Substitutions in a minibinder directed at N-formylglutamate amidohydrolase

The surface covered by the binder on its target, N-formylglutamate amidohydrolase from Gammaproteobacteria, consisted mostly of loops, with some helical segments, and presented a mixture of aromatic, aliphatic and charged side chains. All structures and binding outcomes described here were computed rather than measured.

Target sequence: MDHHSDFLGPDEPPPFEILDVAPAYPTLLVCDHATNRIPRRLGGLGVSAVDLETHFALDIGAASVTRAMSASLSLPAVLSGYSRLVVDCNRRLDDPTAFPPYFEEIFVPGNQGLTHEDRQARADALYWTYHRAVRDQLTALEAHAQAPAMLAIHSFTPQLNGQRRPWDIGILWDKDPRIPMPLLEALRREPAIVVGDNEPYSGKHPHDFTIDYHAEEAGLAHVSIEIRQDLIATPEGAERWAGILGEALQPILADPGLYTNWTA

Starting sequence of the 81-residue binder: RSSEERERERERFKRLVRQLEELRDELERSRRRRDDRDDDYDFRDVEDLYSEFEKIFMEIFRLLRSSNSDEFRDFLRMFRR

Modelled complex:
């Protein structure tokens, strides 16, 4: 299917961005919630410009960390081109929160009363195009290793419902320990860093799609990383955390034994 | 508002949250675990469940406007990343 469909105008950004970097390791970065962009035809979903700048519409700072890690580790990356409010690339399409009618205290008027045709148009234009790009990049990395690895970069708000979250960074995983365990160990050597093991969110939870769909089901090494947003909201903070993660990840990614299918 | 009215609202909220959780479970059970990498996913298969979810969710949203928003904090966590 040609993505020159009517859903996006000819001057609108594509549904994904690829950082086409010669890979130093057979590993792909992904950023599902990279931007707050809403397709012009959807009129901002009726959400205010102020609310579109918040964590409801994107993972603040995650795209900056992803770009910095791609450059410093020499890893290719795929970033989503449109807001999670339009269709959440990190949800299964049969999960109604993939088209969120409501997010915390924010009402999303443009997501009320969606027809199946409305959902189909968004999925075809933004969701499957993104996930095909991720699959294509993993397939290209198979030229370098049998089972390439995948790193998902996210961020989380420092407060939820008025309650401060203590973690600087969360490492999210379920069964495959090959990246999460040594990453946790490396990060914990820095006593100033408060590291969450499946905190604030758990990789055991069934609602996350991207890691499960592309990596876990195929036995590829993977991890999902959540960084607290205030730490990475500036270019300097994003560079700092990309550096911390790069140092921790480099010896893990350099192990050729990582790139085999997990058979737990 | 009397303590009886506040208790009835809490009970209504709890019932709506249980209904929403049951509907979400039904949607997950009805999904096909497929290596479906094409772009022909068909939302007609779950349209009635989506419609029911939206109706229950809007009732919860009305309660958020008319009652103690602190009681809905755990509900918000159910739909968070």

Each mutant was made from the best design so far, termed the baseline, and compared with it. Substitutions were carried forward only where stated.

(1) Tyr41→Gly seemed to hurt predicted binding. The substitution removed an aromatic ring from a binder loop and probably made that loop more flexible. Neither the starting design nor the mutant could be placed reliably on the target, so no contact explained the result.

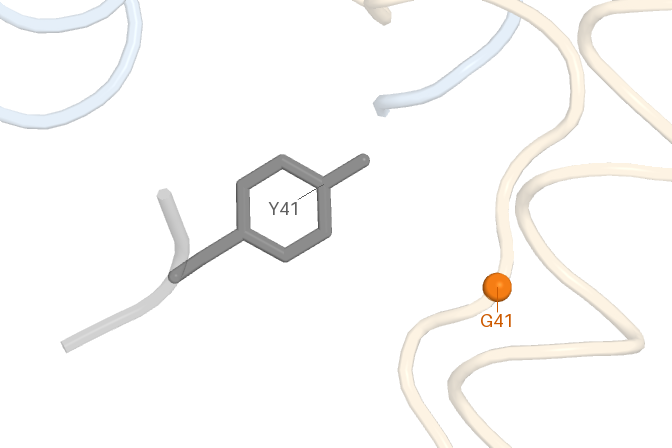
Tyr41→Gly, with the old binder laid onto the new pose, the old side chain gray and the new one orange; target residues, blue in close-ups, are too distant to appear here. Only one of the repeated predictions is pictured each time, with dashes for its possible hydrogen bonds; only those that persist from model to model count as bonds in the text.

(2) Arg77→Ala rendered the binder stickier toward the target in the prediction, and the mutant became the baseline. The binder now adopted a defined pose, although Ala77, in helix 3, made no consistent contact with the target. The benefit may therefore have come from removing a long, positively charged side chain.

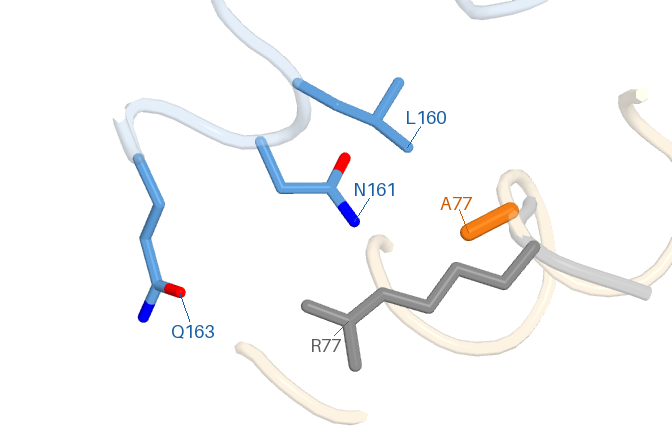
Arg77→Ala, with target Leu160, Asn161 and Gln163.

(3) When Phe43→Trp + Phe53→Tyr was introduced, the modelled complex was far weaker. Both positions lay in helix 2. In the baseline, Phe43 nestled among target Leu93, Phe99, His116, Arg119, Gln120 and Ala123, while binder Phe53 rested on target Pro96. The mutant had no reliable placement. A bulkier ring at 43 or an added hydroxyl at 53 may have disturbed these snug contacts, but the effects could not be separated.

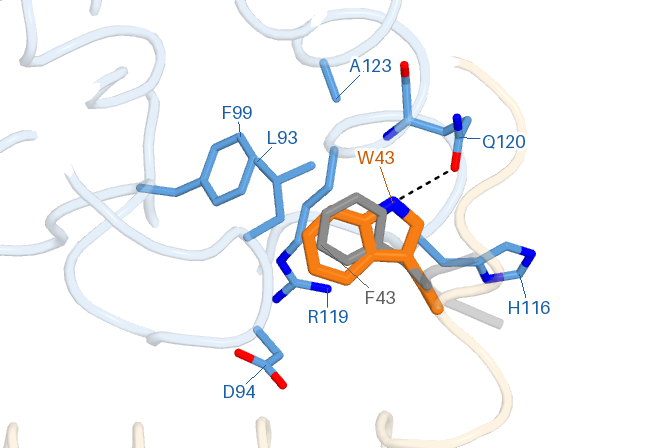
Phe43→Trp, with target residues including Leu93, Phe99, Gln120 and Ala123.

(4) Glu47→Asp + Met58→Gly left predicted target engagement comparable to the baseline, which was retained. In helix 2, the shorter Asp47 preserved the hydrogen bond to target His116 and added a salt bridge with target Arg119. Gly58 gave up the methionine's contact with target Phe107 and only grazed target Tyr102. Elsewhere, binder Glu28 approached the like-charged target Asp94. Gains and losses may have cancelled.

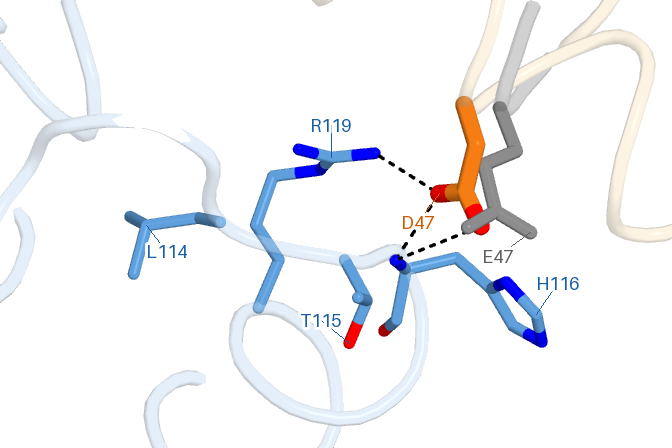
Glu47→Asp, with target Thr115, His116 and Arg119.

(5) The Tyr50→His + Phe79→Leu + Arg80→Ser mutant was predicted to bind more tightly than the baseline and replaced it. In helix 2, His50 stayed against target Pro96 and Arg119 but hydrogen-bonded to the backbone of target Asp94 instead of Leu93. In helix 3, Leu79 only brushed target Thr97, against which the phenylalanine had rested. Ser80 exchanged a salt bridge with target Glu104 for a hydrogen bond to that residue's backbone, met target Phe103, and bonded through its own backbone to target Arg84. Smaller side chains may have fitted these loops better, although no substitution could be credited alone.

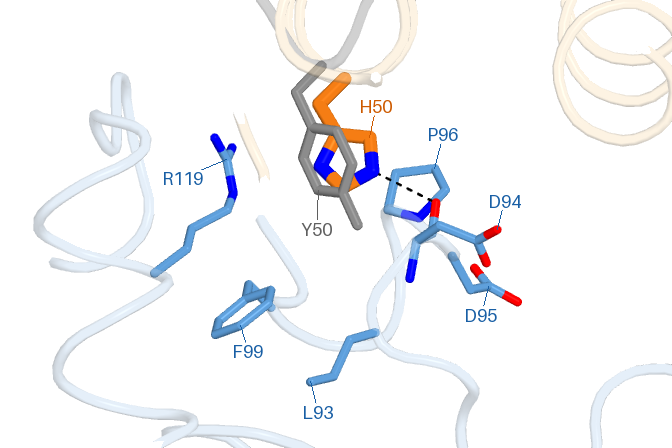
Tyr50→His, with target residues including Leu93, Asp94, Pro96 and Arg119.

(6) With Arg31→His + Leu76→Met, computed binding came out weaker than for the baseline. Arg31, in helix 1, had formed a salt bridge with target Asp94 despite lying near the positive target Arg92. The shorter, largely neutral histidine touched only the latter. Met76, in helix 3, kept the contact with target Tyr102 and also reached target Glu104. The lost salt bridge was a plausible but unproven cause.

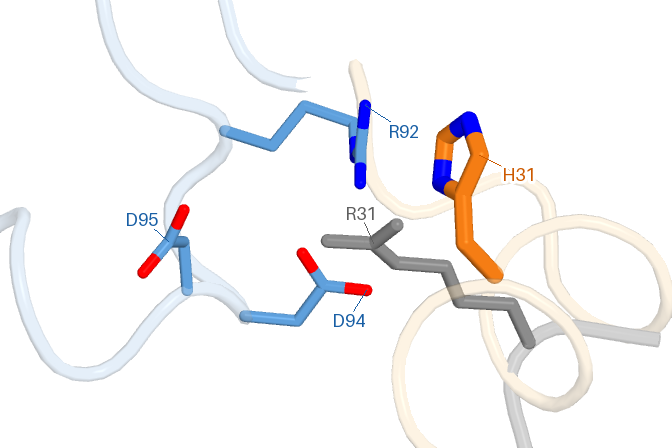
Arg31→His, with target Arg92, Asp94 and Asp95.

(7) Arg24→Phe + Asp38→Ile appeared to help predicted binding, and both substitutions were carried forward. Arg24 in helix 1 and Asp38 in the following loop had merely skimmed target His207 and Trp128, respectively. Phe24 now lay against target Pro96, and Ile38 against target Trp128, Phe209 and Tyr213. Replacing poorly engaged charges with hydrophobic groups probably buried more of this nonpolar surface.

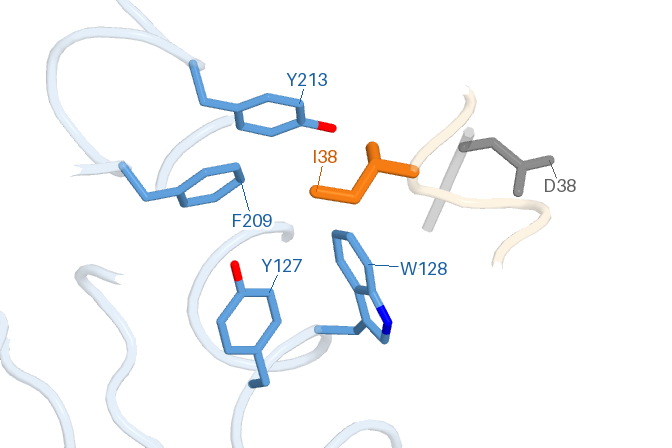
Asp38→Ile, with the old binder laid onto the new pose, beside target Tyr127, Trp128, Phe209 and Tyr213.

(8) Lys55→Asp + Met58→Gly made the binder adhere better in the model, giving a new baseline. Position 55 in helix 2 had no persistent target contact before or after, and Gly58 again relinquished target Phe107. These local contacts did not explain the improvement. The helix may have settled differently, since binder His50 gained a hydrogen bond to target Arg119, and binder Phe53 and Glu54 reached target Thr97 and Pro101, respectively, although other contacts were lost.

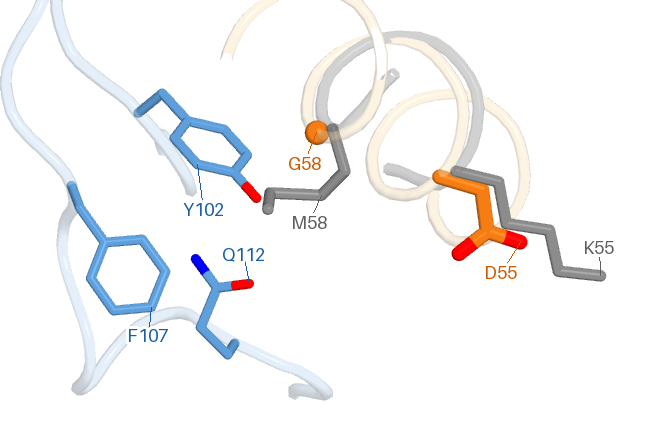
Lys55→Asp + Met58→Gly, with target Tyr102, Phe107 and Gln112.

(9) When Arg73→Ser + Arg81→Thr was introduced, the predicted complex was weaker. Ser73, in helix 3, remained against target Asn161 and added a hydrogen bond to it. The terminal Thr81 stayed on target Tyr201 and His205 and hydrogen-bonded to target Arg91 and Asp208. However, neighboring binder Ser80 lost its hold on target Phe103 and the Glu104 backbone. That loss, or the removal of positive charge near acidic target residues, may have outweighed the new bonds.

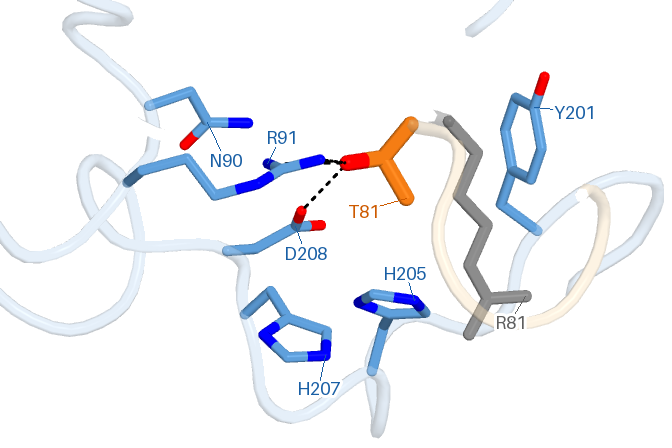
Arg81→Thr, with target residues including Arg91, Tyr201, His205 and Asp208.

(10) Ala77→Ser had little effect on computed target engagement, and the baseline kept its alanine. Both residues made only glancing contact with target Glu104 and Leu160, suggesting that the added hydroxyl found no useful partner from this helix 3 position.

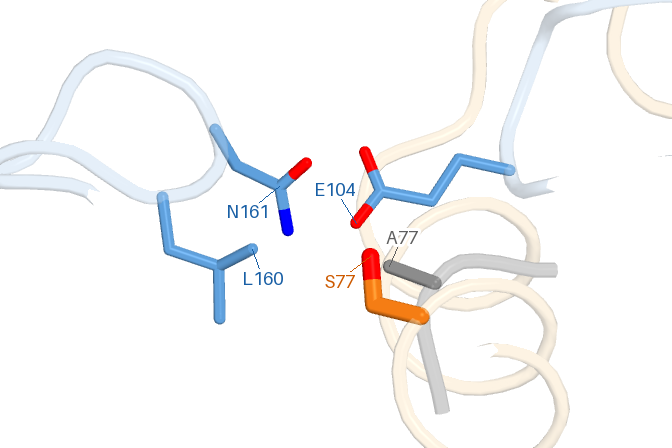
Ala77→Ser, with target Glu104, Leu160 and Asn161.

(11) Compared with the baseline, the Glu47→Asp + Phe61→Val mutant was predicted to bind more tightly, and it was adopted. Asp47 again kept a hydrogen bond to target His116 and gained a salt bridge with target Arg119. Farther along helix 2, Val61 retained contact with target Tyr102 and Glu105 but no longer reached target Ile106 or Phe107. Binder Tyr41, Leu64 and Asp70 also gained contacts. The recurring salt bridge probably contributed, although Asp47 was never tested alone.

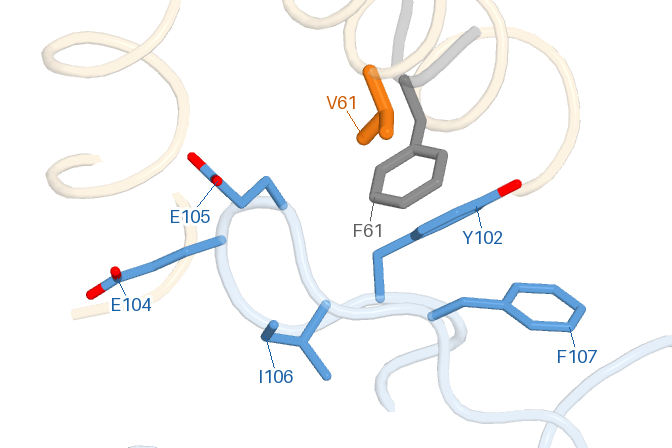
Phe61→Val, with target residues including Tyr102, Glu105, Ile106 and Phe107.

(12) With Asp39→Arg + Glu54→Phe + Leu76→Lys, predicted binding came out far weaker than for the baseline. Binder loop residue Asp39 had leaned on target Trp128, and Leu76 in helix 3 on target Glu104. Glu54, in helix 2, had contacted target Pro101 and Gln112 and hydrogen-bonded to the backbone of target Gly113, a bond unavailable to a phenyl side chain. The mutant lacked a dependable pose, so the cause could not be assigned.

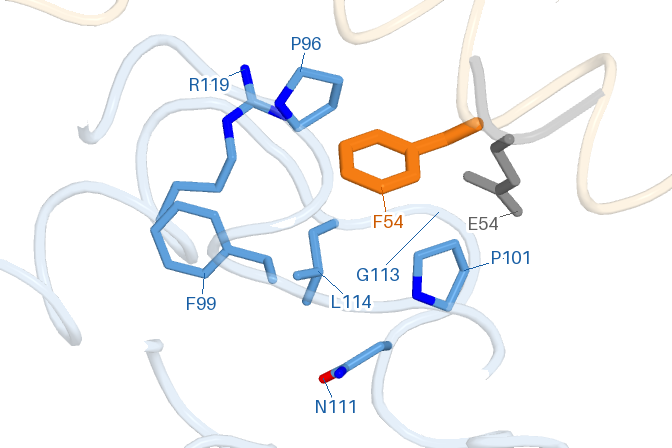
Glu54→Phe, with target residues including Pro101, Asn111 and Gly113.

(13) Glu9→Ile + Phe43→Trp seemed to impair modelled binding. Neither residue at position 9, in helix 1, engaged the target consistently. Trp43 gained a hydrogen bond to target Gln120 but lost the phenylalanine's contacts with target Phe99 and Ala123, suggesting that the larger indole seated less well in the pocket.

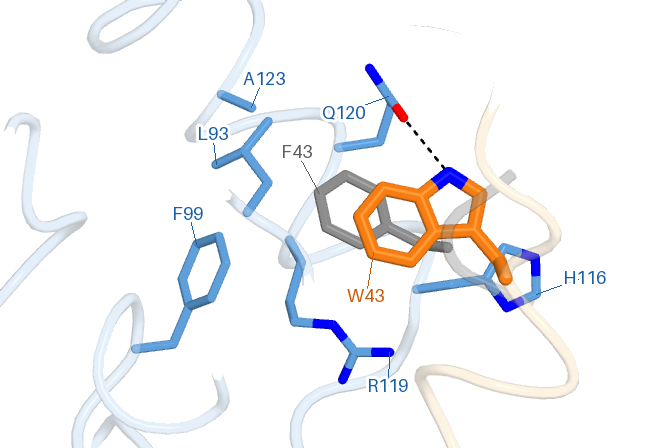
Phe43→Trp, with target Leu93, Phe99, His116, Arg119, Gln120 and Ala123.

(14) Phe43→Trp + Met78→Tyr rendered the binder less sticky toward the target in the prediction. Position 78, in helix 3, stayed out of steady contact. Trp43 again hydrogen-bonded to target Gln120 and this time retained target Phe99, but still missed target Ala123. Among the losses elsewhere was the salt bridge from binder Arg81 to target Asp208. Every mutant carrying Trp43 fared worse, each with a different accompanying substitution, which implicated the tryptophan without isolating it.

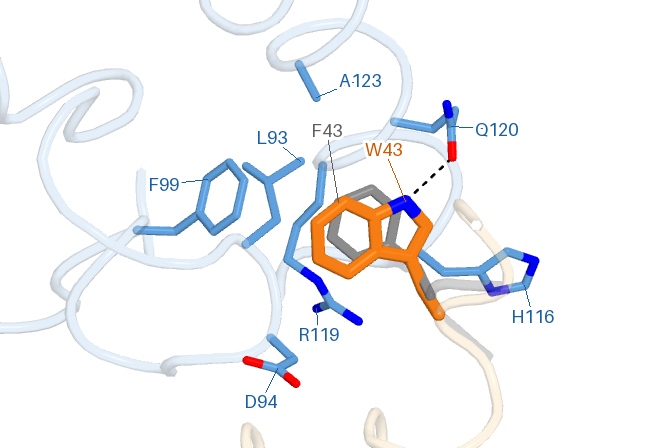
Phe43→Trp, with target residues including Leu93, Asp94, Phe99, Gln120 and Ala123.

The best design was mutant 11, which had a confidently modelled interface and was predicted to bind far better than the start. It carried Arg24→Phe + Asp38→Ile + Glu47→Asp + Tyr50→His + Lys55→Asp + Met58→Gly + Phe61→Val + Arg77→Ala + Phe79→Leu + Arg80→Ser.

Final sequence: RSSEERERERERFKRLVRQLEELFDELERSRRRRDDRIDDYDFRDVDDLHSEFEDIFGEIVRLLRSSNSDEFRDFLAMLSR

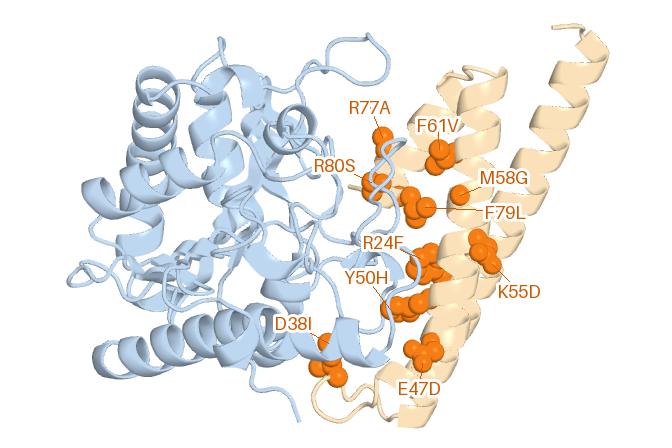
The final complex, with the target pale blue, the binder pale orange and side chains that differ from the start shown as orange spheres.

Overall, the predictions favored an interface built around helix 2, with Phe43 in the pocket lined by target Leu93, Phe99 and Ala123. Hydrophobic side chains extended it: binder Phe24 and Phe53 on target Pro96, binder Ile38 on target Phe209 and Tyr213, and binder Phe57 and Val61 on target Tyr102. The favored polar groups were a short acid at binder position 47 for target His116 and Arg119, histidine at 50 and glutamate at 54 for the target backbone, and arginines at 31, 73 and 81 for target Asp94, Glu105 and Asp208, respectively. Small residues suited binder positions 77 and 80.

Most of these preferences were inferred from combined substitutions or from the final contacts. With that limit, the predictions argued against tryptophan at 43, arginine at 77, replacing the salt-bridging arginines with shorter neutral residues, and giving up a close hydrophobic fit for an extra hydrogen bond.